Biochemist: The target is a GWxTD domain-containing protein from Candidatus Chrysopegis kryptomonas, possibly just one domain of it. The binder is a nanobody, and both chains are numbered sequentially.

Target: MYSKLKGVDAKRRFLGLFWAKRGGVEFRRKYLDRVQQANEKFTTRFAPGWKTDRGRVYIIYGPPDDVERYPYTENMKPYEIWHYYNLQGGVIFVFGDRTGFGSYELLHSTLVGEVKNQDWMYLLMQR

Starting nanobody: QVQLQESGGGLVQPGGSLRLSCAASGSTAGISLMGWYRQAPGKQRELVAAIFRRGLTVYADSVKGRFTISRDNAKNTVYLQMNSLKPEDTAVYYCTAQKDGSTIEYWGQGTQVTVSS

Computed backbone of the complex, before any changes:
């Protein structure tokens, strides 16, 4: 039993040391739980959920407090607006499916340090 | 199930102003997006402005700085203040509403706005 875990145990020790620098074991557990949830929620035909823009935001900042979904709006491609009420006093992330294939991209956020595009609506308009 | 009633359209001179109103009634719970589209004769219907439940606004480039969308959530009513009107703003203006997660868009019957030269 112990010899079968040697490679897995080394990977777990590496991850433990990495997350100890970022806030200890509880932070690592949250991170791994979020990766699993991102894969369940945002996996597409083209990428596992943790590699998607929605997955990244979910993993880094956690589940949103509220999600507005617009799968069909006249003359616009599908999009979602994620709300975080307690992050920086309240921020949003706008994700859009500009290709139409279910691959939602981060188009805009009000969070300091994230991409900003105040004219994000034009990126969603059908041309 | 949701009824939208527009008002405030009419004839106005270039440079003038109009204020459109649209009241939602019926099963209004869950309305998150309200907005205005317009269609001129022979043209495709286009988004003019939209406002989300929490106050985020978006505008077509052709109306930025001239039009202001606002919303009274208690009255389930959306407004479009149209200033510095131009002949190219002449169109039928349609109020729209959409509930969170729905593929159904609700539409008003439209109100005519005419900007005479």
């Amino acid at each position: 039993m112990y010899s079968k875990l040697k490679g897995v145990d080394a990977k777990r020790r590496f991850l433990g040391l990495f997350w100890a620098k970022r806030g200890g074991v509880e932070f690592r557990r949250k991170y791994l739980d979020r990766v699993q949830q991102a894969n369940e929620k945002f996996t597409t035909r083209f990428a596992p959920g943790w590699k998607t823009d929605r997955g990244r935001v979910y993993i880094i900042y956690g589940p949103p407090d509220d999600v507005e979904r617009y799968p069909y709006t006249e003359n616009m491609k599908p999009y979602e607006i994620w709300h975080y009420y307690n992050l920086q006093g309240g921020v949003i992330f706008v994700f859009g499916d500009r290709t139409g294939f279910g691959s939602y991209e981060l188009l805009h956020s009000t969070l300091v340090g994230e991409v900003k595009n105040q004219d994000w609506m034009y990126l969603l308009m059908q041309r | 199930q949701v009824q939208l009633q527009e008002s405030g359209g009419g004839l106005v001179q270039p440079g003038g102003s109009l204020r459109l109103s649209c009241a939602a009634s019926g099963s209004t719970a869950g309305i998150s997006l309200m907005g205005w589209y317009r269609q001129a004769p022979g043209k495709q219907r286009e988004l003019v402005a939209a406002i989300f439940r929490r106050g985020l606004t978006v505008y077509a480039d052709s109306v930025k700085g001239r039009f202001t969308i606002s919303r009274d959530n208690a009255k389930n009513t959306v407004y479009l203040q149209m200033n510095s009107l131009k002949p190219e703003d002449t169109a039928v203006y349609y109020c729209t509403a959409q509930k969170d997660g729905s593929t159904i868009e609700y539409w008003g019957q439209g109100t005519q706005v005419t900007v005479s030269s």

Where is the site?

Structural biologist: It spans target strands carrying D66, E68, R69, Y70, I81 and I92, a loop from P71 to N75, and a helical patch around W120, M121 and Y122. All structures and binding outcomes here are model predictions, not assay measurements.

Biochemist: With that nanobody as the baseline, what does L to K at position 56, in CDR2, do?

Structural biologist: The variant is a much poorer predicted binder, with no reliable pose. L56 rests against the target's I92, and a charge probably suits that greasy spot badly.

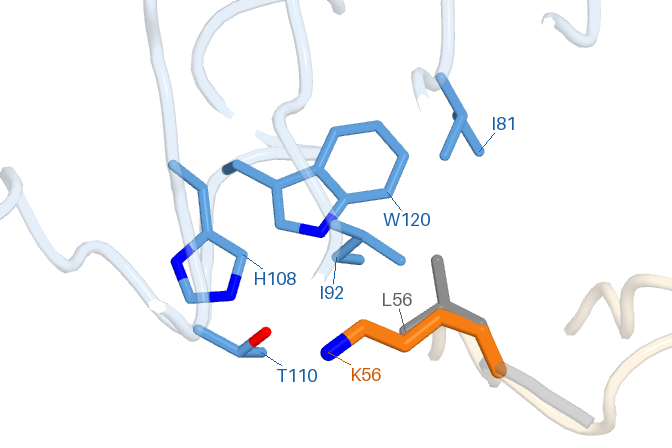
L to K at position 56, overlaid on the baseline pose near I92 and W120, with the old side chain gray, the new one orange and target residues blue. Only one of the repeated predictions is pictured each time, with dashes for its possible hydrogen bonds; the text counts only contacts that most of the models share.

Biochemist: And G to P at position 101, in CDR3?

Structural biologist: It ranks far worse. G101 hydrogen-bonds to the target's R69, backbone to backbone. The variant's placement is uncertain, but proline's rigid ring and missing amide hydrogen could disrupt that pairing.

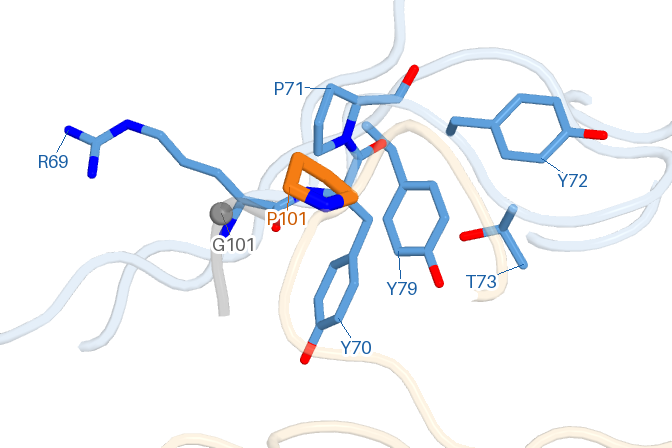
G to P at position 101, overlaid on the baseline pose near R69 and Y70.

Biochemist: What about S to K at position 32, in CDR1, with L to F at position 56?

Structural biologist: The pair is computed to be unfavorable. S32 hydrogen-bonds to the target's Y70, and L56 touches I92. Either larger replacement might crowd its spot, though no dependable pose shows that.

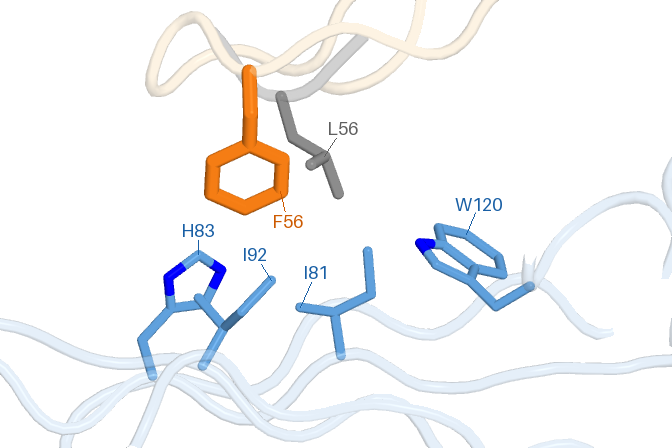
L to F at position 56, near I81, H83, I92 and W120.

Biochemist: R to Y at position 53, in CDR2, with Q to R at position 98, in CDR3?

Structural biologist: Expect a much weaker binder. R53 forms a salt bridge with the target's D66, while Q98 hydrogen-bonds to T73 and the Y72 backbone. Tyrosine cannot keep the bridge, but the variant's contacts are unresolved and either swap could be responsible.

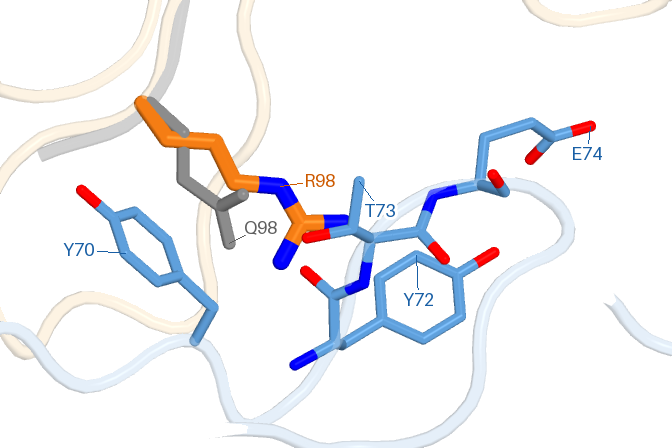
Q to R at position 98, overlaid on the baseline pose near Y72 and T73.

Biochemist: G to R at position 101 with E to D at position 105, both in CDR3?

Structural biologist: The ranking is essentially unchanged, so the baseline stays. R101 keeps the backbone pairing with the target's R69 and adds a bond to the V67 backbone, but brings its charge close to R69's. D105 still bonds to the E74 backbone, with less packing and the same nearby negative charge. The nanobody's R45 loses its salt bridge to E74. Gains and losses may cancel.

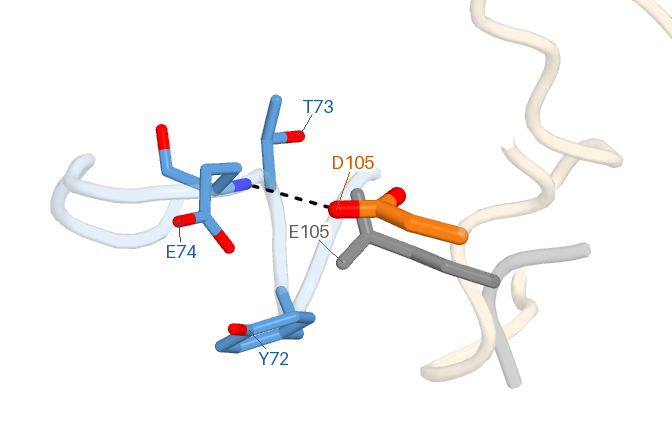
E to D at position 105, near Y72, T73 and E74.

Biochemist: Also in CDR3, S to F at position 102 with T to E at position 103?

Structural biologist: That ranks far worse and yields no trustworthy pose. S102 only grazes the target's P71 and Y72, while T103 lies against P71. Added bulk or a charge beside proline could be the problem.

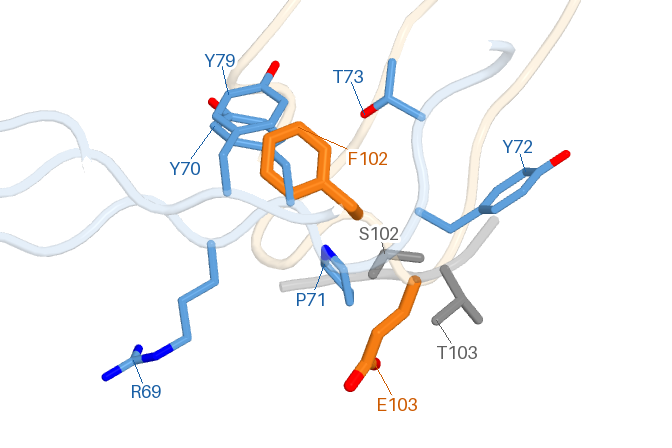
S to F at position 102 and T to E at position 103, overlaid on the baseline pose near P71 and Y72.

Biochemist: And S to W at position 102, again with T to E at position 103?

Structural biologist: It too is a much poorer predicted binder, with uncertain placement along the target's P71 loop. Both variants combine a large ring with glutamate, so neither change is isolated.

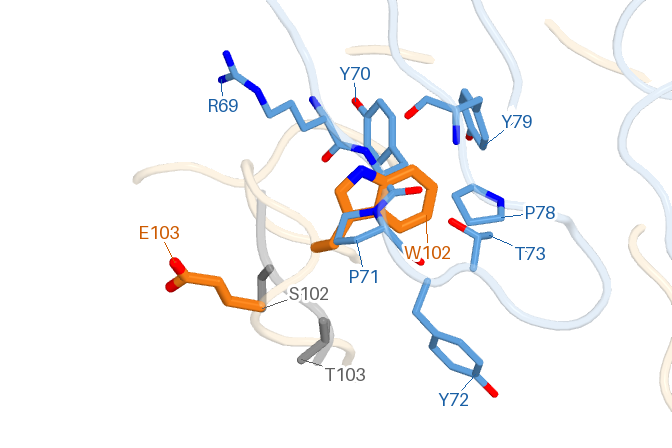
S to W at position 102 and T to E at position 103, overlaid on the baseline pose near P71 and Y72.

Biochemist: F to Y at position 52, in CDR2?

Structural biologist: The swap is computed to be strongly unfavorable. F52 nestles among the target's Y70, Y79, I81 and W120. No clear pose emerges, but that hydrophobic pocket may have neither room nor a partner for a hydroxyl.

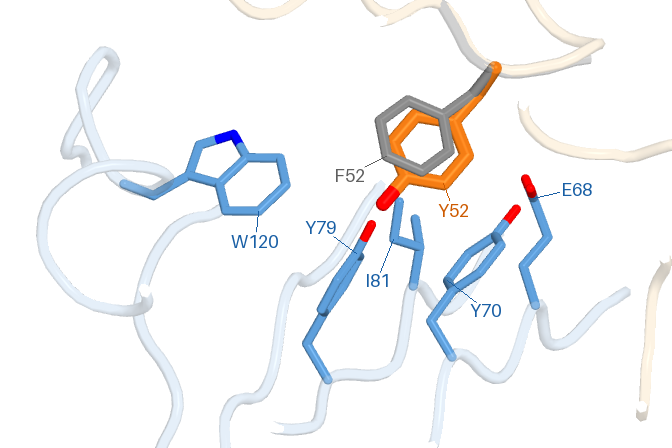
F to Y at position 52, overlaid on the baseline pose among Y70, Y79, I81 and W120.

Biochemist: F to M at position 52 with G to W at position 101?

Structural biologist: This variant ranks worse, without a settled pose. Methionine may fill the pocket less well than a flat ring, or tryptophan may disturb the pairing with the target's R69.

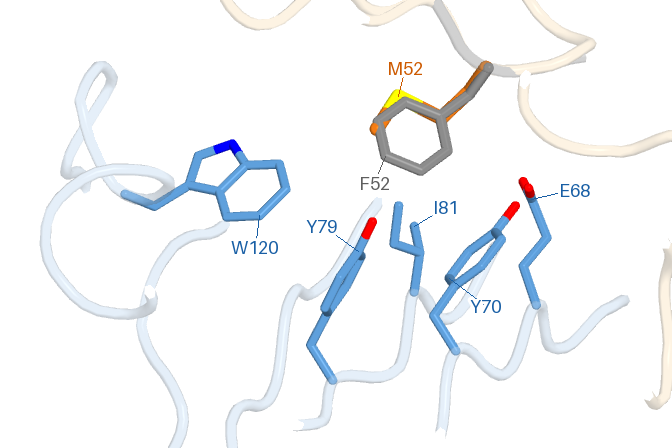
F to M at position 52, overlaid on the baseline pose among Y70, Y79, I81 and W120.

Biochemist: E to H at position 105?

Structural biologist: Predicted binding is about level, and the baseline stands. Histidine keeps the packing on the target's Y72, T73 and E74 and the bond to the E74 backbone. The like-charge pairing disappears, but so does R45's salt bridge, perhaps offsetting it.

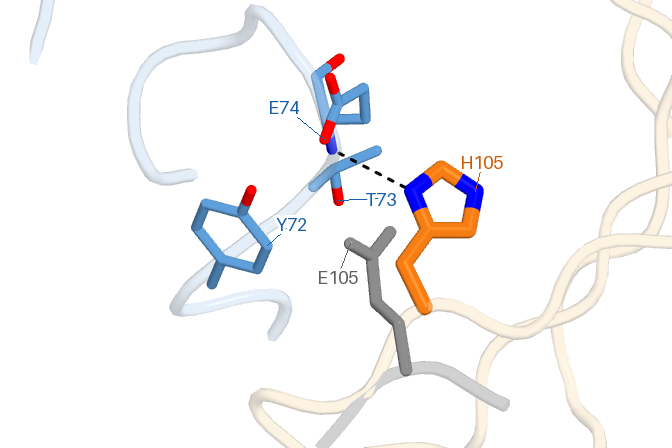
E to H at position 105, near Y72, T73 and E74.

Biochemist: V to F at position 58, in CDR2?

Structural biologist: The variant is expected to be a much stronger binder and becomes the baseline. Valine touches the target's W120 and M121, whereas phenylalanine lies across M121, Y122 and M125. The broad ring probably covers this hydrophobic patch more fully. The nanobody's R53 also gains a salt bridge to E68.

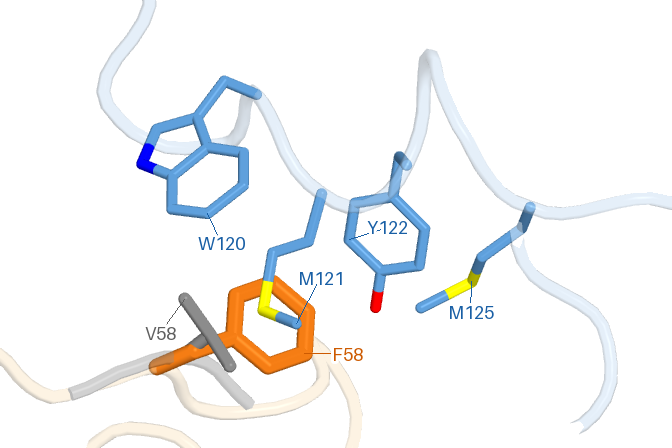
V to F at position 58, near W120, M121, Y122 and M125.

Biochemist: S to T at position 32 with D to V at position 100, in CDR3?

Structural biologist: Together they rank better, and both carry forward. T32 keeps the hydrogen bond to the target's Y70. V100 gives up aspartate's bond to the R69 backbone but still touches E68. Removing an acid beside an acid may help, though neither swap appears alone. Elsewhere, L33 leaves Y70 and R53 loses its bridge to D66.

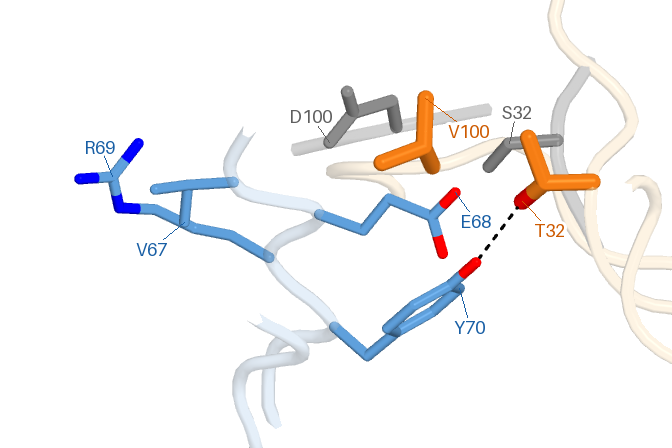
S to T at position 32 and D to V at position 100, near E68, R69 and Y70.

Biochemist: F to K at position 58?

Structural biologist: It is a far poorer predicted binder, with no convincing pose. Lysine presumably cannot replace the ring's packing on the target's M121, Y122 and M125, even with acidic D119 nearby.

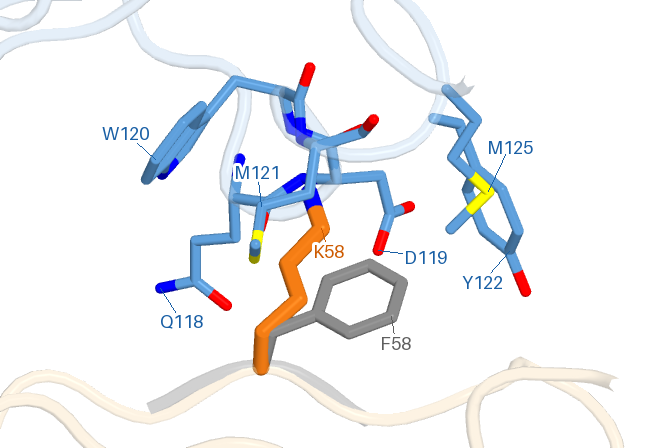
F to K at position 58, overlaid on the baseline pose near D119, M121, Y122 and M125.

Biochemist: R to F at position 54, in CDR2, with G to S at position 101?

Structural biologist: The combination ranks far worse. R54 touches the target's H83, F54 adds E68, I81 and I92, and S101 keeps the backbone pairing. Those contacts don't explain the drop. Losing a positive charge near acidic residues might matter, as might the nanobody's L47 slipping off M121.

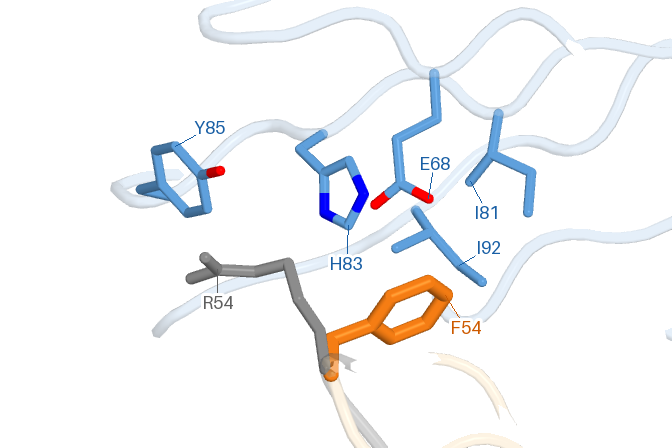
R to F at position 54, near E68, I81, H83 and I92.

Biochemist: T to I at position 32 with V to L at position 100?

Structural biologist: This is computed to be very unfavorable. I32 trades the hydrogen bond to the target's Y70 for packing on E68 and Y70, while L100 still touches E68. Extra greasy bulk around that carboxylate may be costly.

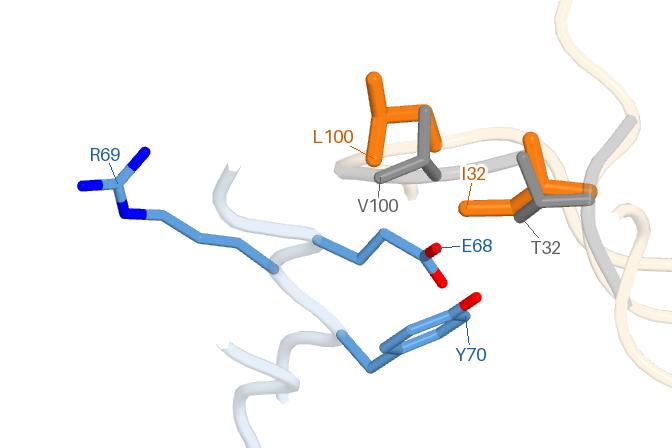
T to I at position 32 and V to L at position 100, near E68 and Y70.

Biochemist: F to G at position 58 with S to D at position 102?

Structural biologist: A much weaker binder is expected. Glycine hardly reaches the target's M121, and position 102 remains peripheral. The nanobody's D61 also loses its bond to Y122, and T103 leaves P71. The missing ring is the likelier cause, though it isn't isolated.

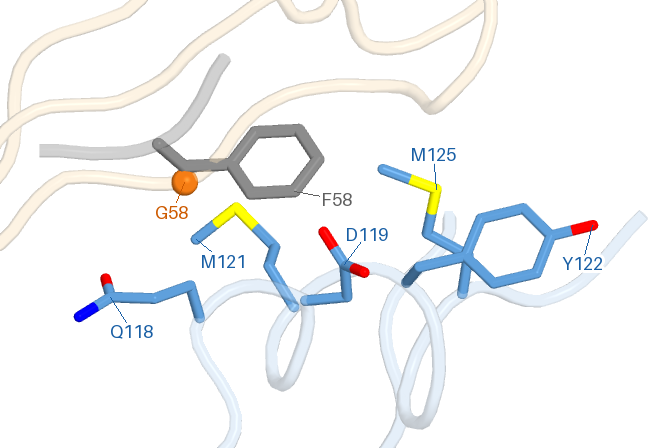
F to G at position 58, near M121, Y122 and M125.

Biochemist: R to H at position 54 with F to Y at position 58?

Structural biologist: It ranks far worse and cannot be placed reliably. Histidine shortens and largely neutralizes the side chain beside the target's H83, while tyrosine brings a hydroxyl to the methionine patch. Either could hurt.

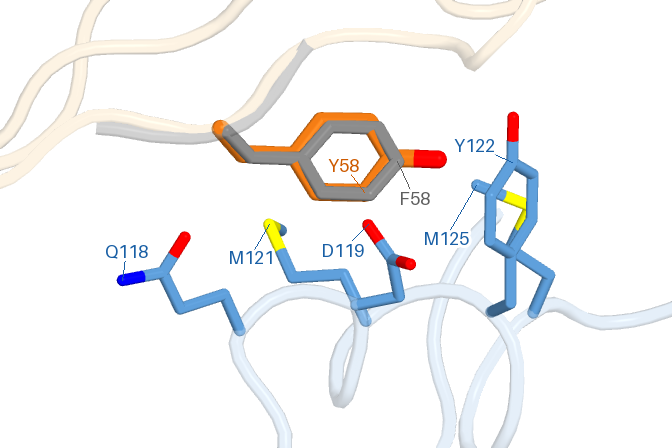
F to Y at position 58, overlaid on the baseline pose near M121, Y122 and M125.

Biochemist: A to S at position 29 with T to G at position 32, both in CDR1?

Structural biologist: The variant is a better predicted binder and becomes the baseline. Position 29 makes no lasting contact either way, and G32 loses the hydrogen bond to the target's Y70. However, L33 returns to Y70, F52 reaches M121, and R53 regains D66. Glycine may let the loops settle closer, though serine could contribute.

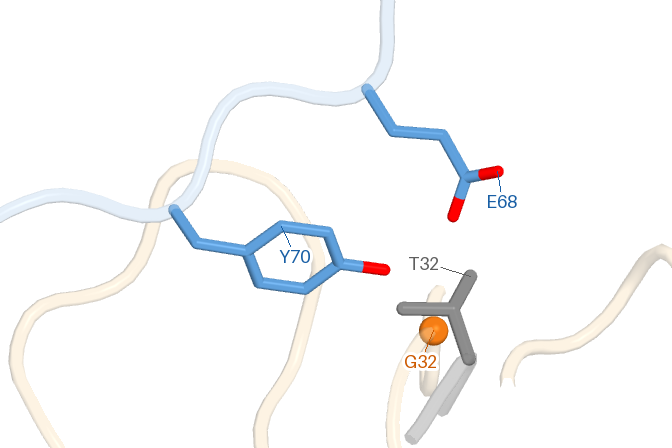
T to G at position 32, near E68 and Y70.

Biochemist: Which design is best overall?

Structural biologist: That one, carrying S29, G32, F58 and V100. It ranks far better than the start, and its interface is predicted with confidence.

Final nanobody: QVQLQESGGGLVQPGGSLRLSCAASGSTSGIGLMGWYRQAPGKQRELVAAIFRRGLTFYADSVKGRFTISRDNAKNTVYLQMNSLKPEDTAVYYCTAQKVGSTIEYWGQGTQVTVSS

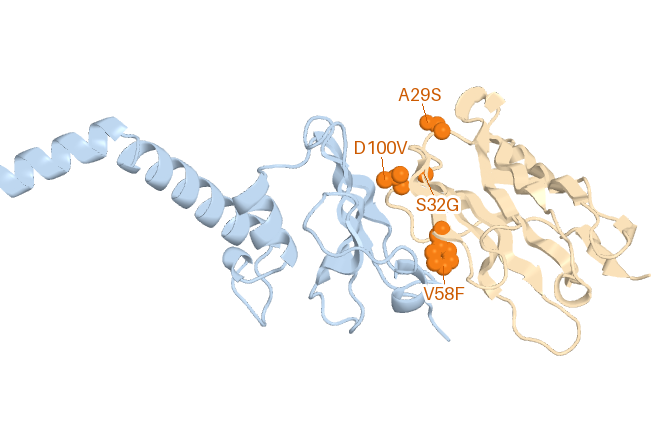
The final complex, with the target pale blue, the binder pale orange and side chains that differ from the start as orange spheres.

Biochemist: So what does this target want from a binder?

Structural biologist: The predictions favor a hydrophobic center in CDR2: F52 in the pocket of the target's Y70, Y79, I81 and W120, L56 against I92, and F58 across M121, Y122 and M125. Around it, they favor arginines at binder positions 53 and 54 facing the target's D66, and a backbone at 101 free to pair with R69. On evidence from paired swaps, they lean toward a tiny residue at 32 and a compact, uncharged one at 100, while 105 appears tolerant. They disfavor lysine at 56 or 58, tyrosine at 52, proline at 101, and a large ring at 102 combined with glutamate at 103.